The target was a cytoplasmic protein from Actinomycetota.

Target sequence: MHLQPDEVKKSVTRLKRAHGQLAGVIRMLEEGNECDQAIMQLAAVSKALDKAGYSIIVTGMKKCFAEGEGASSIDEEKLEKLFLSLS

Starting binder sequence: NHHERKKLLLKALKELKKIVAFLKYIAFAKMYRKIKRVLEVGDELKKKHPHHRKKIVKMVDKEIDELVDEFNDVIDDLNDVVDDAEEIVKNN

In silico complex, binder last:
């Protein structure tokens, strides 16, 4: 399955935000300042990554439907495994 | 005794996180089943109205986006529960 840039725009936006937040965490740890703030922001990064993962999974389901495969093409066991890997 | 209270709060927080993780999975499973139902209806509509395929795809896409928004709201609420509990532990 190939996802086009316009199909994953929401997912990529969430990932870009998380990437920027992660860069901030790295800088805080490298400077040795504000360890509590770095940990709190790392927790926020984790939550943002989870939402990006959910978005990617749903985008795949939409694409299968749009390309005519419909609901019958969706591997429920595979999707459940992907969600559990994000949790 | 301050130390025993803190230990009890940390244990409760750990159990709360387990419960929240399970509730997130349940919320996802509910969203997934609703999305699956929408896709099944969409498949039938594509068969009945083959000349309206693009309109049907757009309608289904909108319905799924609404379901994802509802799911993300539940995830936000569950994350808030954990954040509030963590703040209580931090302040004691």
């Amino acid at each position: 399955m190939h996802l086009q840039p316009d199909e994953v725009k929401k997912s990529v936006t969430r990932l870009k935000r998380a990437h920027g937040q992660l860069a901030g965490v790295i800088r805080m740890l490298e400077e040795g300042n504000e360890c509590d703030q770095a940990i709190m922001q790392l927790a926020a990064v984790s939550k943002a990554l989870d939402k990006a993962g959910y978005s990617i999974i749903v985008t795949g389901m939409k694409k299968c439907f749009a390309e005519g495969e419909g609901a019958s093409s969706i591997d429920e066991e595979k999707l459940e495994k992907l969600f559990l890997s994000l949790s | 005794n301050h130390h025993e209270r803190k230990k009890l709060l940390l244990k409760a927080l750990k159990e709360l996180k387990k419960i929240v993780a399970f509730l997130k999975y349940i919320a996802f499973a509910k969203m997934y089943r609703k999305i699956k139902r929408v896709l099944e209806v969409g498949d039938e509509l594509k068969k009945k109205h083959p000349h309206h395929r693009k309109k049907i795809v757009k309608m289904v896409d909108k319905e799924i986006d609404e379901l994802v928004d509802e799911f993300n709201d539940v995830i936000d609420d569950l994350n808030d529960v954990v954040d509030d509990a963590e703040e209580i532990v931090k302040n004691n």

All structures and binding outcomes described here were computational predictions, and none was measured in an experiment.

## Mutant 1: Y32S/D61N/D65Y

Y32S/D61N/D65Y was predicted to be harmful, so the starting sequence remained the working design. Binder Tyr32 had rested against target Met61, Ile74, Glu76 and Leu79. Binder Asp61 and Asp65 had formed salt bridges to target Lys62, with Asp65 also reaching target Lys10. The mutant could not be placed reliably on the target, and the loss of the ring could not be separated from the loss of the charges.

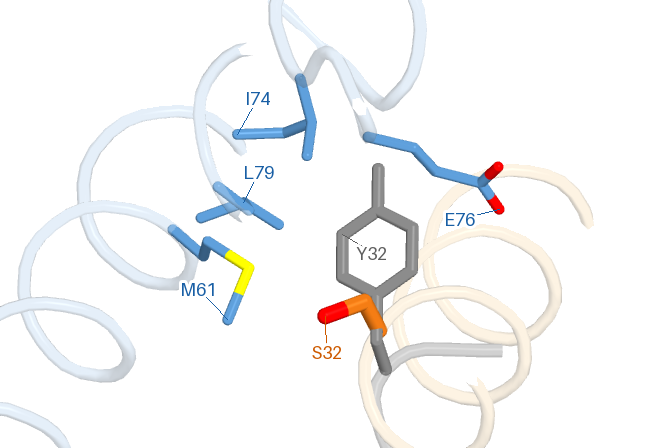
Y32S, with the old side chain in gray, the new one in orange, and target Met61, Ile74, Glu76 and Leu79 in blue. Dashes in these pictures mark polar contacts in a single prediction; a bond that most other predictions lack is treated as absent in the text.

## Mutant 2: A29M/M31L

A29M/M31L was predicted to be very helpful, and both edits entered the working design. Binder Ala29 had made no consistent contact, whereas the longer methionine reached target Glu76 and Glu80. Binder position 31 only grazed target Val58, both before and after. The added packing plausibly outweighed the contacts lost by binder Asp43 and Lys46, although neither edit was tested alone.

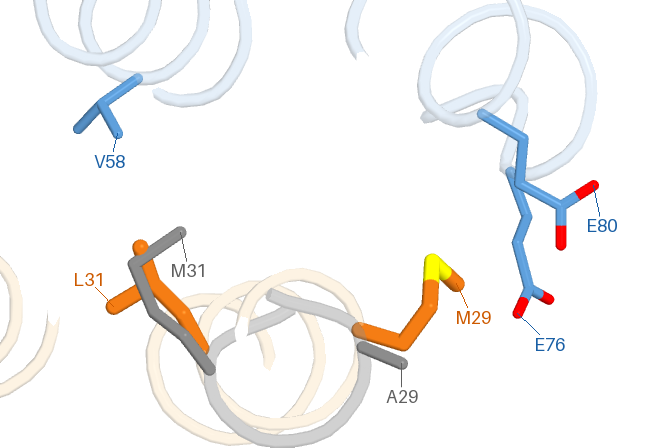
A29M/M31L with target Val58, Glu76 and Glu80.

## Mutant 3: V68M

V68M was predicted to be harmless but brought no gain, and it was not kept. Methionine preserved the valine's contact with target Val58 and extended to Tyr54. Elsewhere, binder Phe28 lost target Leu79 and binder Met29 lost target Glu80, which may have cancelled any benefit.

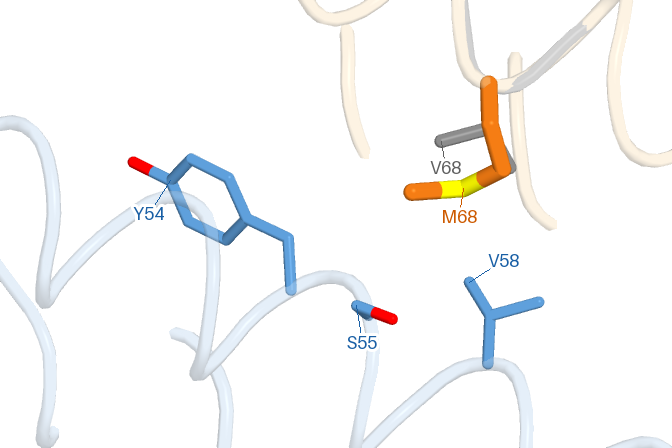
V68M beside target Tyr54, Ser55 and Val58.

## Mutant 4: M29N/I75M

M29N/I75M was dropped after being predicted to be very harmful. Binder Met29 had lain against target Glu76 and Glu80, and binder Ile75 against target Tyr54. No dependable model of the new complex emerged. Asparagine is shorter and more polar than methionine, and methionine is more flexible than isoleucine, so either edit could have loosened the packing.

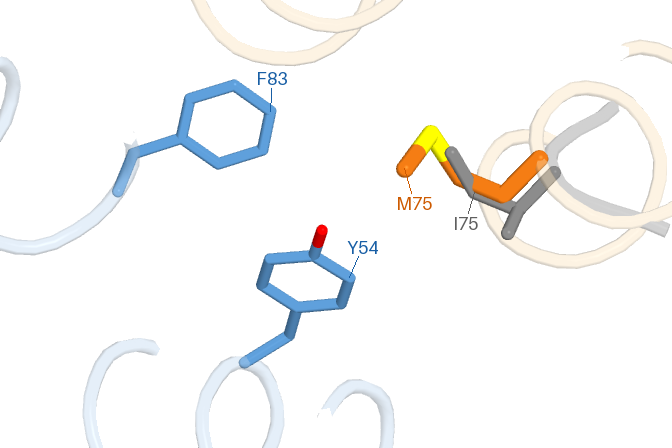
I75M with target Tyr54 and Phe83.

## Mutant 5: F71V

The single edit F71V was predicted to be severely harmful and was discarded. Binder Phe71 had packed against target Tyr54, and with valine the binder's position on the target became uncertain. A small branched side chain probably could not replace the broad surface that one aromatic ring offered another.

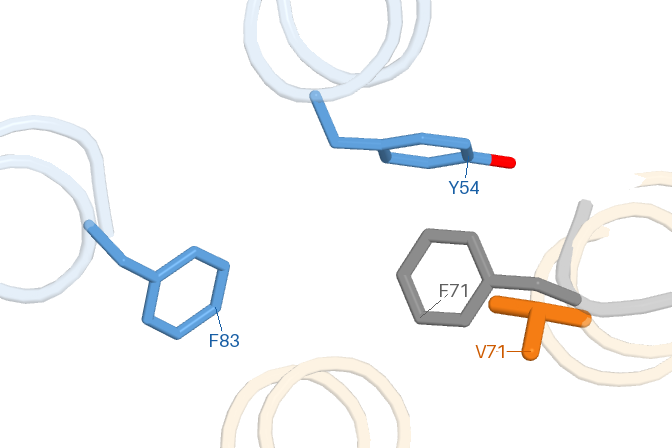
F71V near target Tyr54 and Phe83.

## Mutant 6: Y32N/E40K

Predicted to be very harmful, Y32N/E40K was not carried forward. Binder Tyr32 had covered the largely nonpolar patch around target Met61, Ile74 and Leu79, while binder Glu40 had touched target Phe65 and Ala71. The mutant gave no trustworthy arrangement to inspect. A polar amide may have suited that patch poorly, but the charge reversal could also have contributed.

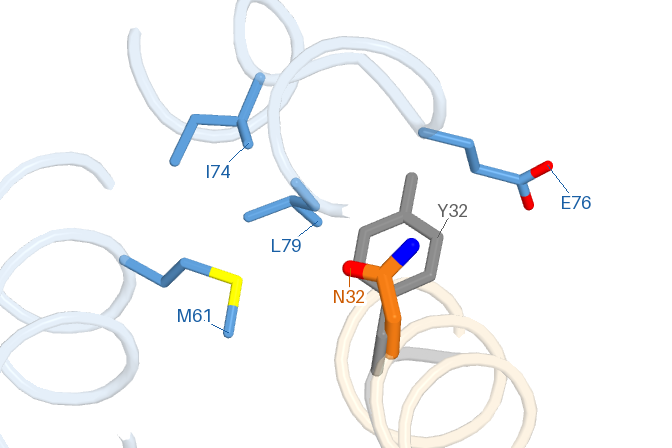
Y32N with target Met61, Ile74, Glu76 and Leu79.

## Mutant 7: F28L

F28L was predicted to be highly harmful, and the working design kept phenylalanine. The ring of binder Phe28 had spanned target Ile57, Leu79 and Phe83, whereas leucine reached only Phe83. Neighbouring binder Met29 also lost target Glu80. Hydrophobic character alone therefore seemed insufficient at a site that apparently needed the reach and flat shape of a ring.

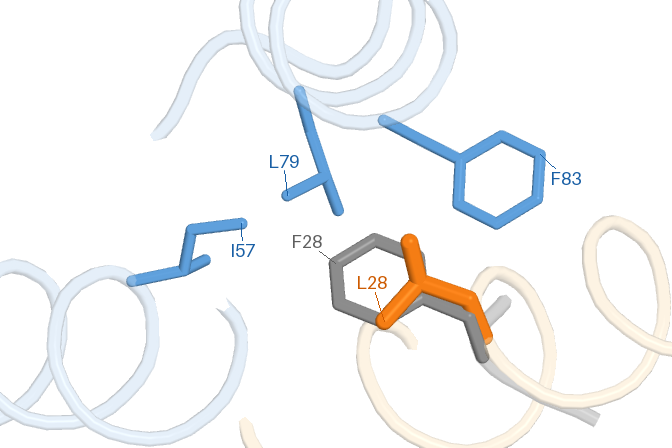
F28L beside target Ile57, Leu79 and Phe83.

## Mutant 8: F28V/N72Y

The pair F28V/N72Y was predicted to be harmful and was set aside. Binder Val28 retained target Phe83 but exchanged Ile57 and Leu79 for Tyr54 and Ser87. Binder Tyr72 kept the asparagine's contact with target Lys51, hydrogen-bonded to its backbone, and also met target Arg14 and Tyr54. The binder shifted as a whole, and its Tyr25 parted from target Glu80 and Phe83. The new contacts apparently did not make up for those displaced.

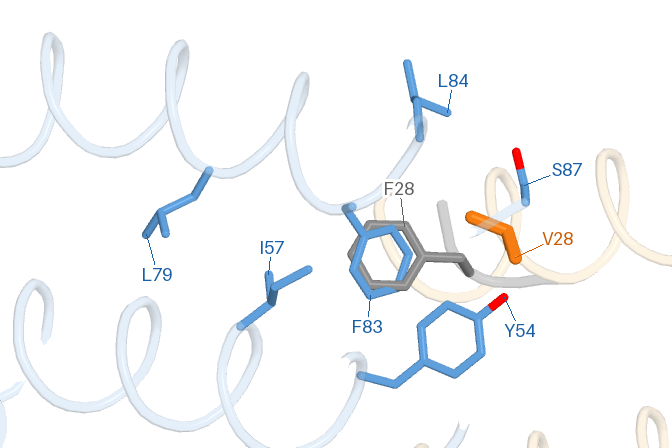
F28V with target Tyr54, Ile57, Leu79, Phe83, Leu84 and Ser87.

## Mutant 9: M29V/Y32W

M29V/Y32W was predicted to be strongly harmful, and neither edit was kept. Binder Val29 lacked the methionine's contacts with target Glu76 and Glu80. Binder Trp32 kept the tyrosine's partners and added a hydrogen bond to target Glu76, but binder Phe28 lost target Ile57 and Leu79. The short valine, the bulky tryptophan or both may have disturbed the seating of the binder's first helix.

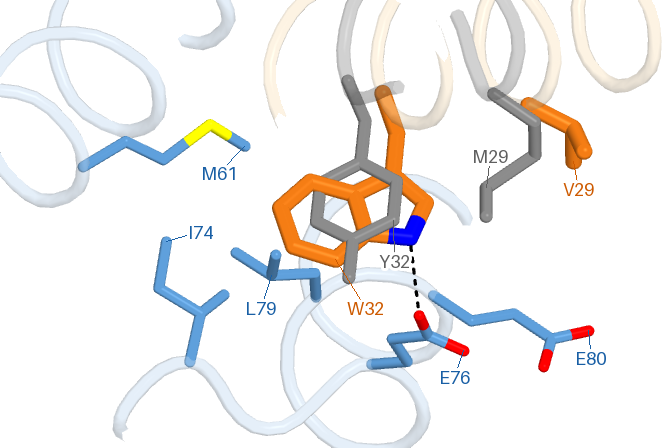
M29V/Y32W with target Met61, Ile74, Glu76, Leu79 and Glu80.

## Mutant 10: Y32V

Y32V was predicted to be helpful and joined the working design. Of the tyrosine's partners, valine kept only target Leu79. However, binder Lys36 gained packing against target Ile74 and a salt bridge to target Glu76, and binder Asp43 regained a hydrogen bond to the backbone of target Ala71. A compact nonpolar residue may have let the rest of the helix settle more favorably, even while touching less of the target itself.

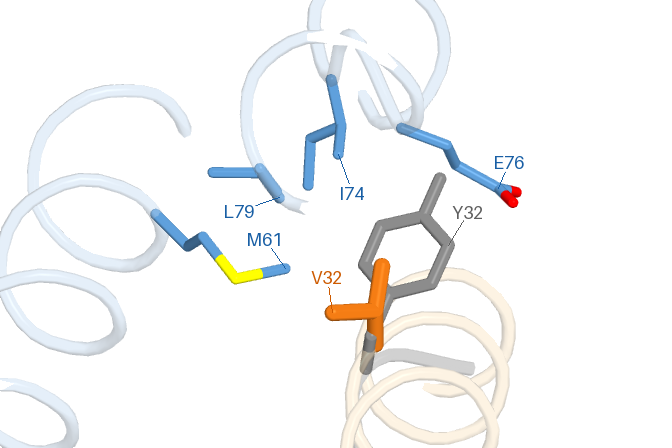
Y32V near target Met61, Ile74, Glu76 and Leu79.

## Mutant 11: V68F

V68F was predicted to be neutral, so valine stayed. The ring kept target Val58 and added Tyr54 and Ser55, while binder Asn72 lost target Lys51. As with methionine, binder position 68 appeared to accommodate a larger hydrophobic group without profiting from it.

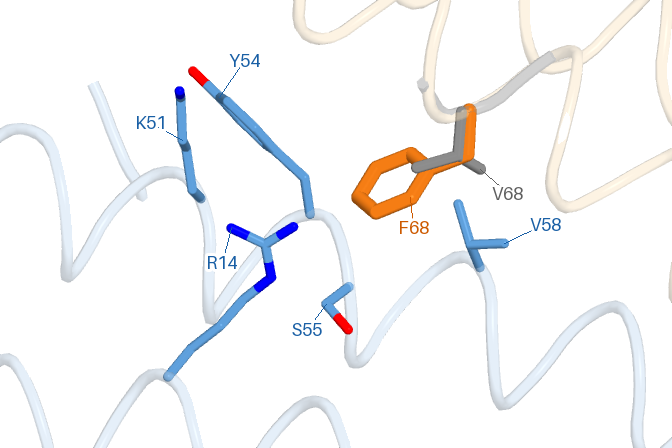
V68F with target Arg14, Lys51, Tyr54, Ser55 and Val58.

## Mutant 12: F28I/K46V

F28I/K46V was predicted to be very harmful and was rejected. Binder Ile28 touched target Phe83 and Leu84 but no longer Ile57 or Leu79. In the working design, binder Lys46 had leaned on target Phe65 and hydrogen-bonded to its backbone, whereas valine made no lasting contact. The result agreed with a need for a ring at binder position 28, though K46V may have shared the cost.

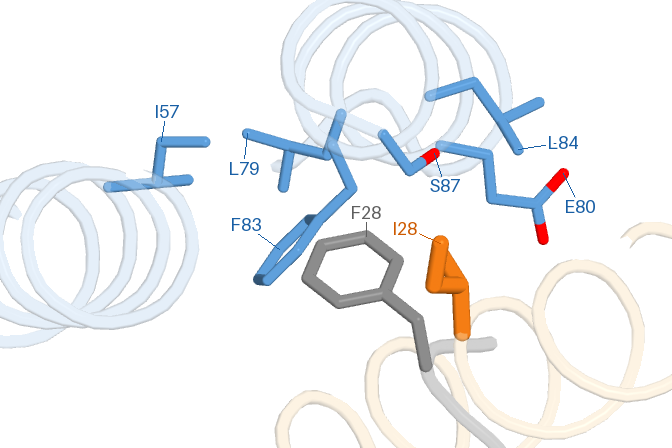
F28I with target Ile57, Leu79, Glu80, Phe83, Leu84 and Ser87.

## Mutant 13: L39I/K46L/V60I

Together, L39I/K46L/V60I were predicted to be helpful, and this mutant became the working design. All three binder positions contacted target Phe65 before and after. Binder Ile39 also kept target Ala71 and traded Ile74 for Gly70, while binder Leu46 gave up the lysine's hydrogen bond. Elsewhere, binder Val32 gained target Met61. A better-fitting hydrophobic surround for Phe65 was a plausible explanation, but no single edit could be credited.

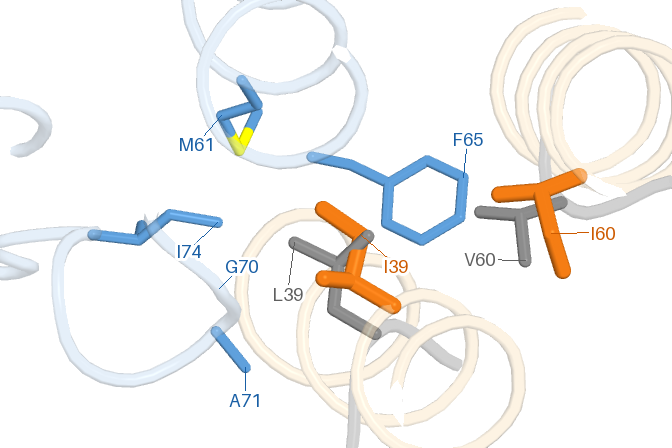
L39I/V60I with target Met61, Phe65, Gly70, Ala71 and Ile74.

## Mutant 14: G42F

G42F was predicted to be harmful, and glycine was retained. Binder Gly42 had lain just within reach of target Phe65, yet the new ring found no stable partner. Binder Ile39 lost target Gly70, and binder Asp43 lost its hydrogen bond to target Ala71. The added bulk probably disturbed the fit around this target loop.

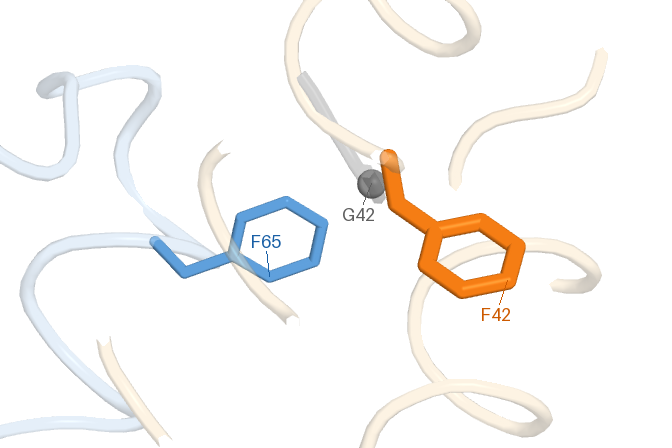
G42F beside target Phe65.

## Mutant 15: F28Y

Predicted to be harmless but no better, F28Y was not adopted. Tyrosine preserved the packing against target Ile57, Leu79 and Phe83 and added a hydrogen bond to the Leu79 backbone. This tolerance, in contrast to the result with leucine, supported the inference that the aromatic ring was what mattered.

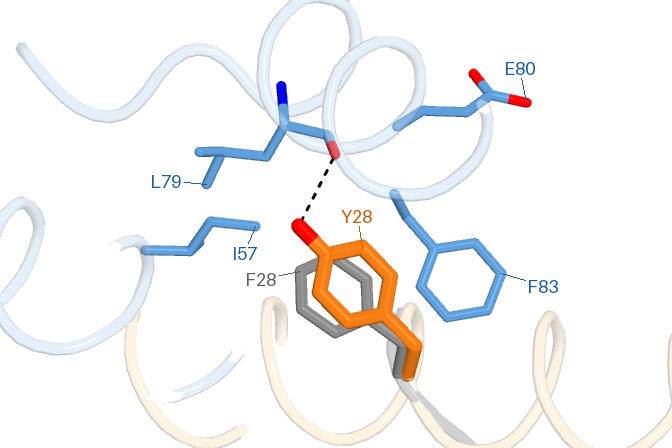
F28Y with target Ile57, Leu79, Glu80 and Phe83.

## Mutant 16: K36L/E40W/D76Y

K36L/E40W/D76Y was predicted to be harmful and left the working design unchanged. Binder Leu36 touched target Met61, Ala71, Ile74 and Glu76 but could not form the lysine's salt bridge to Glu76. Binder Trp40 only brushed target Ala71, where the glutamate had packed, and binder Tyr76 offered no steady replacement for the salt bridge to target Lys51. Losing these charge pairs may have cost more than the new nonpolar contact returned.

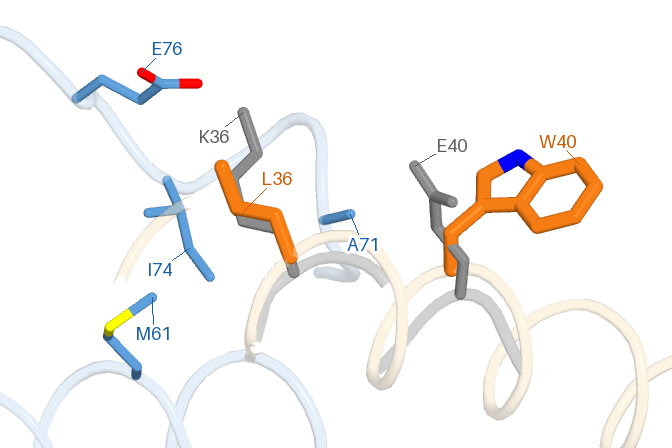
K36L/E40W near target Met61, Ala71, Ile74 and Glu76.

## Mutant 17: M29W/L31F/K36R

The combination M29W/L31F/K36R was predicted to be highly harmful and was dropped. Binder Trp29 kept target Glu76 but lost Glu80, and binder Phe31 met target Val58 more fully than leucine had. Binder Arg36 preserved the salt bridge to target Glu76 and hydrogen-bonded to the backbones of Ala71 and Ile74. Meanwhile, binder Tyr25, Val32 and Ile35 lost target Phe83, Met61 and Val58, respectively, suggesting that the larger side chains together unseated the helix.

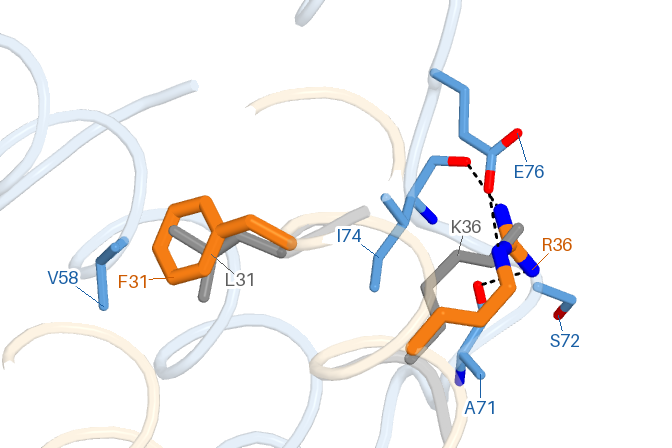
L31F/K36R with target Val58, Ala71, Ser72, Ile74 and Glu76.

## Mutant 18: K24S/F28L/D65W

K24S/F28L/D65W was predicted to be severely harmful and was not kept. Binder Lys24 had only skimmed target Phe83, but the other edits removed the ring spanning target Ile57, Leu79 and Phe83 and the salt bridges to target Lys10 and Lys62. The complex could not be modelled with confidence. F28L had been very harmful alone in an earlier background and might have been sufficient here.

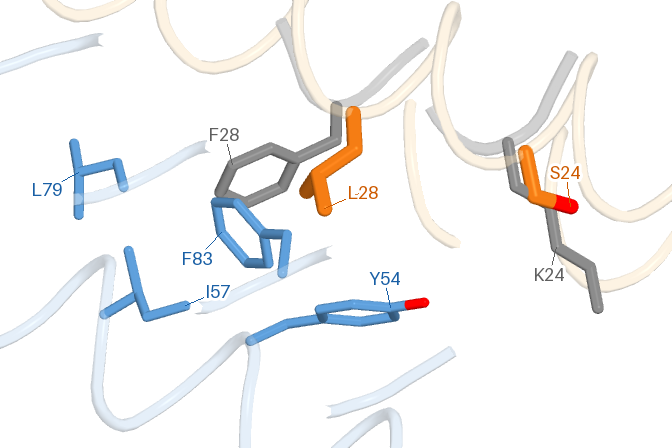
K24S/F28L with target Tyr54, Ile57, Leu79 and Phe83.

## Mutant 19: N79W

N79W was predicted to be harmless, with no advantage, and asparagine remained. Tryptophan kept the contact with target Lys47 and extended to Asp50 and Lys51. The contacts did not explain the lack of gain, although such a charged surface may have offered little reward for a large ring.

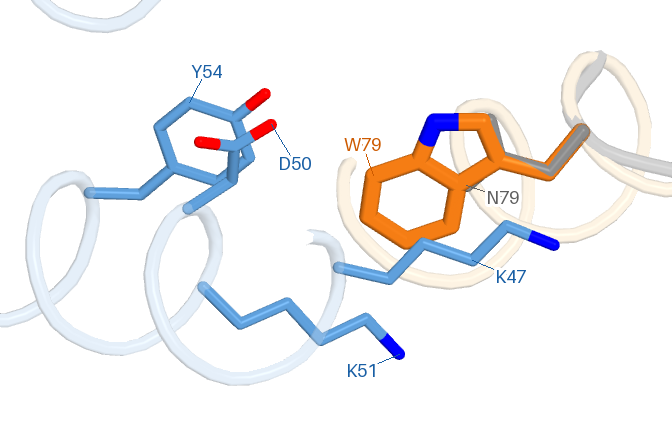
N79W beside target Lys47, Asp50, Lys51 and Tyr54.

## The best design and what the predictions favored

The best design was mutant 13, which carried A29M/M31L/Y32V/L39I/K46L/V60I. It was predicted to be far better than the starting binder, and its interface was modelled with confidence.

Final binder sequence: NHHERKKLLLKALKELKKIVAFLKYIAFMKLVRKIKRVIEVGDELLKKHPHHRKKIVKMIDKEIDELVDEFNDVIDDLNDVVDDAEEIVKNN

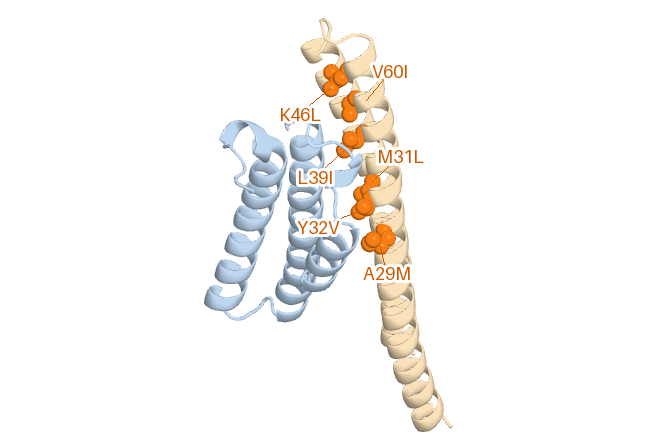
The final complex, with the target in pale blue, the binder in pale orange and the side chains that differ from the start as orange spheres.

On the binder's first helix, the predictions favored an aromatic ring at position 28, either phenylalanine or tyrosine, against target Ile57, Leu79 and Phe83. They also favored compact, nonpolar valine over tyrosine at binder position 32. Support for other choices came from combined edits: binder Met29 along target Glu76 and Glu80, binder Lys36 paired with target Glu76, and the aliphatic binder residues Ile39, Leu46 and Ile60 gathered from both helices around target Phe65.

On the second helix, the predictions favored keeping the ring of binder Phe71 against target Tyr54. The best design also retained acidic binder residues Asp61, Asp65, Asp76 and Asp83 opposite the target's Lys10, Lys47, Lys51 and Lys62, although none was tested alone. Binder positions 68 and 79 tolerated larger side chains without benefit.

The predictions disfavored replacing the binder's rings at positions 28 and 71 with aliphatic side chains, and placing a bulky ring at position 42. Combinations that removed salt bridges, replaced binder Met29 or put a small polar residue at position 32 also fared poorly. Overall, they favored side chains that preserved their neighbours' fit over larger ones that gained contacts at those neighbours' expense.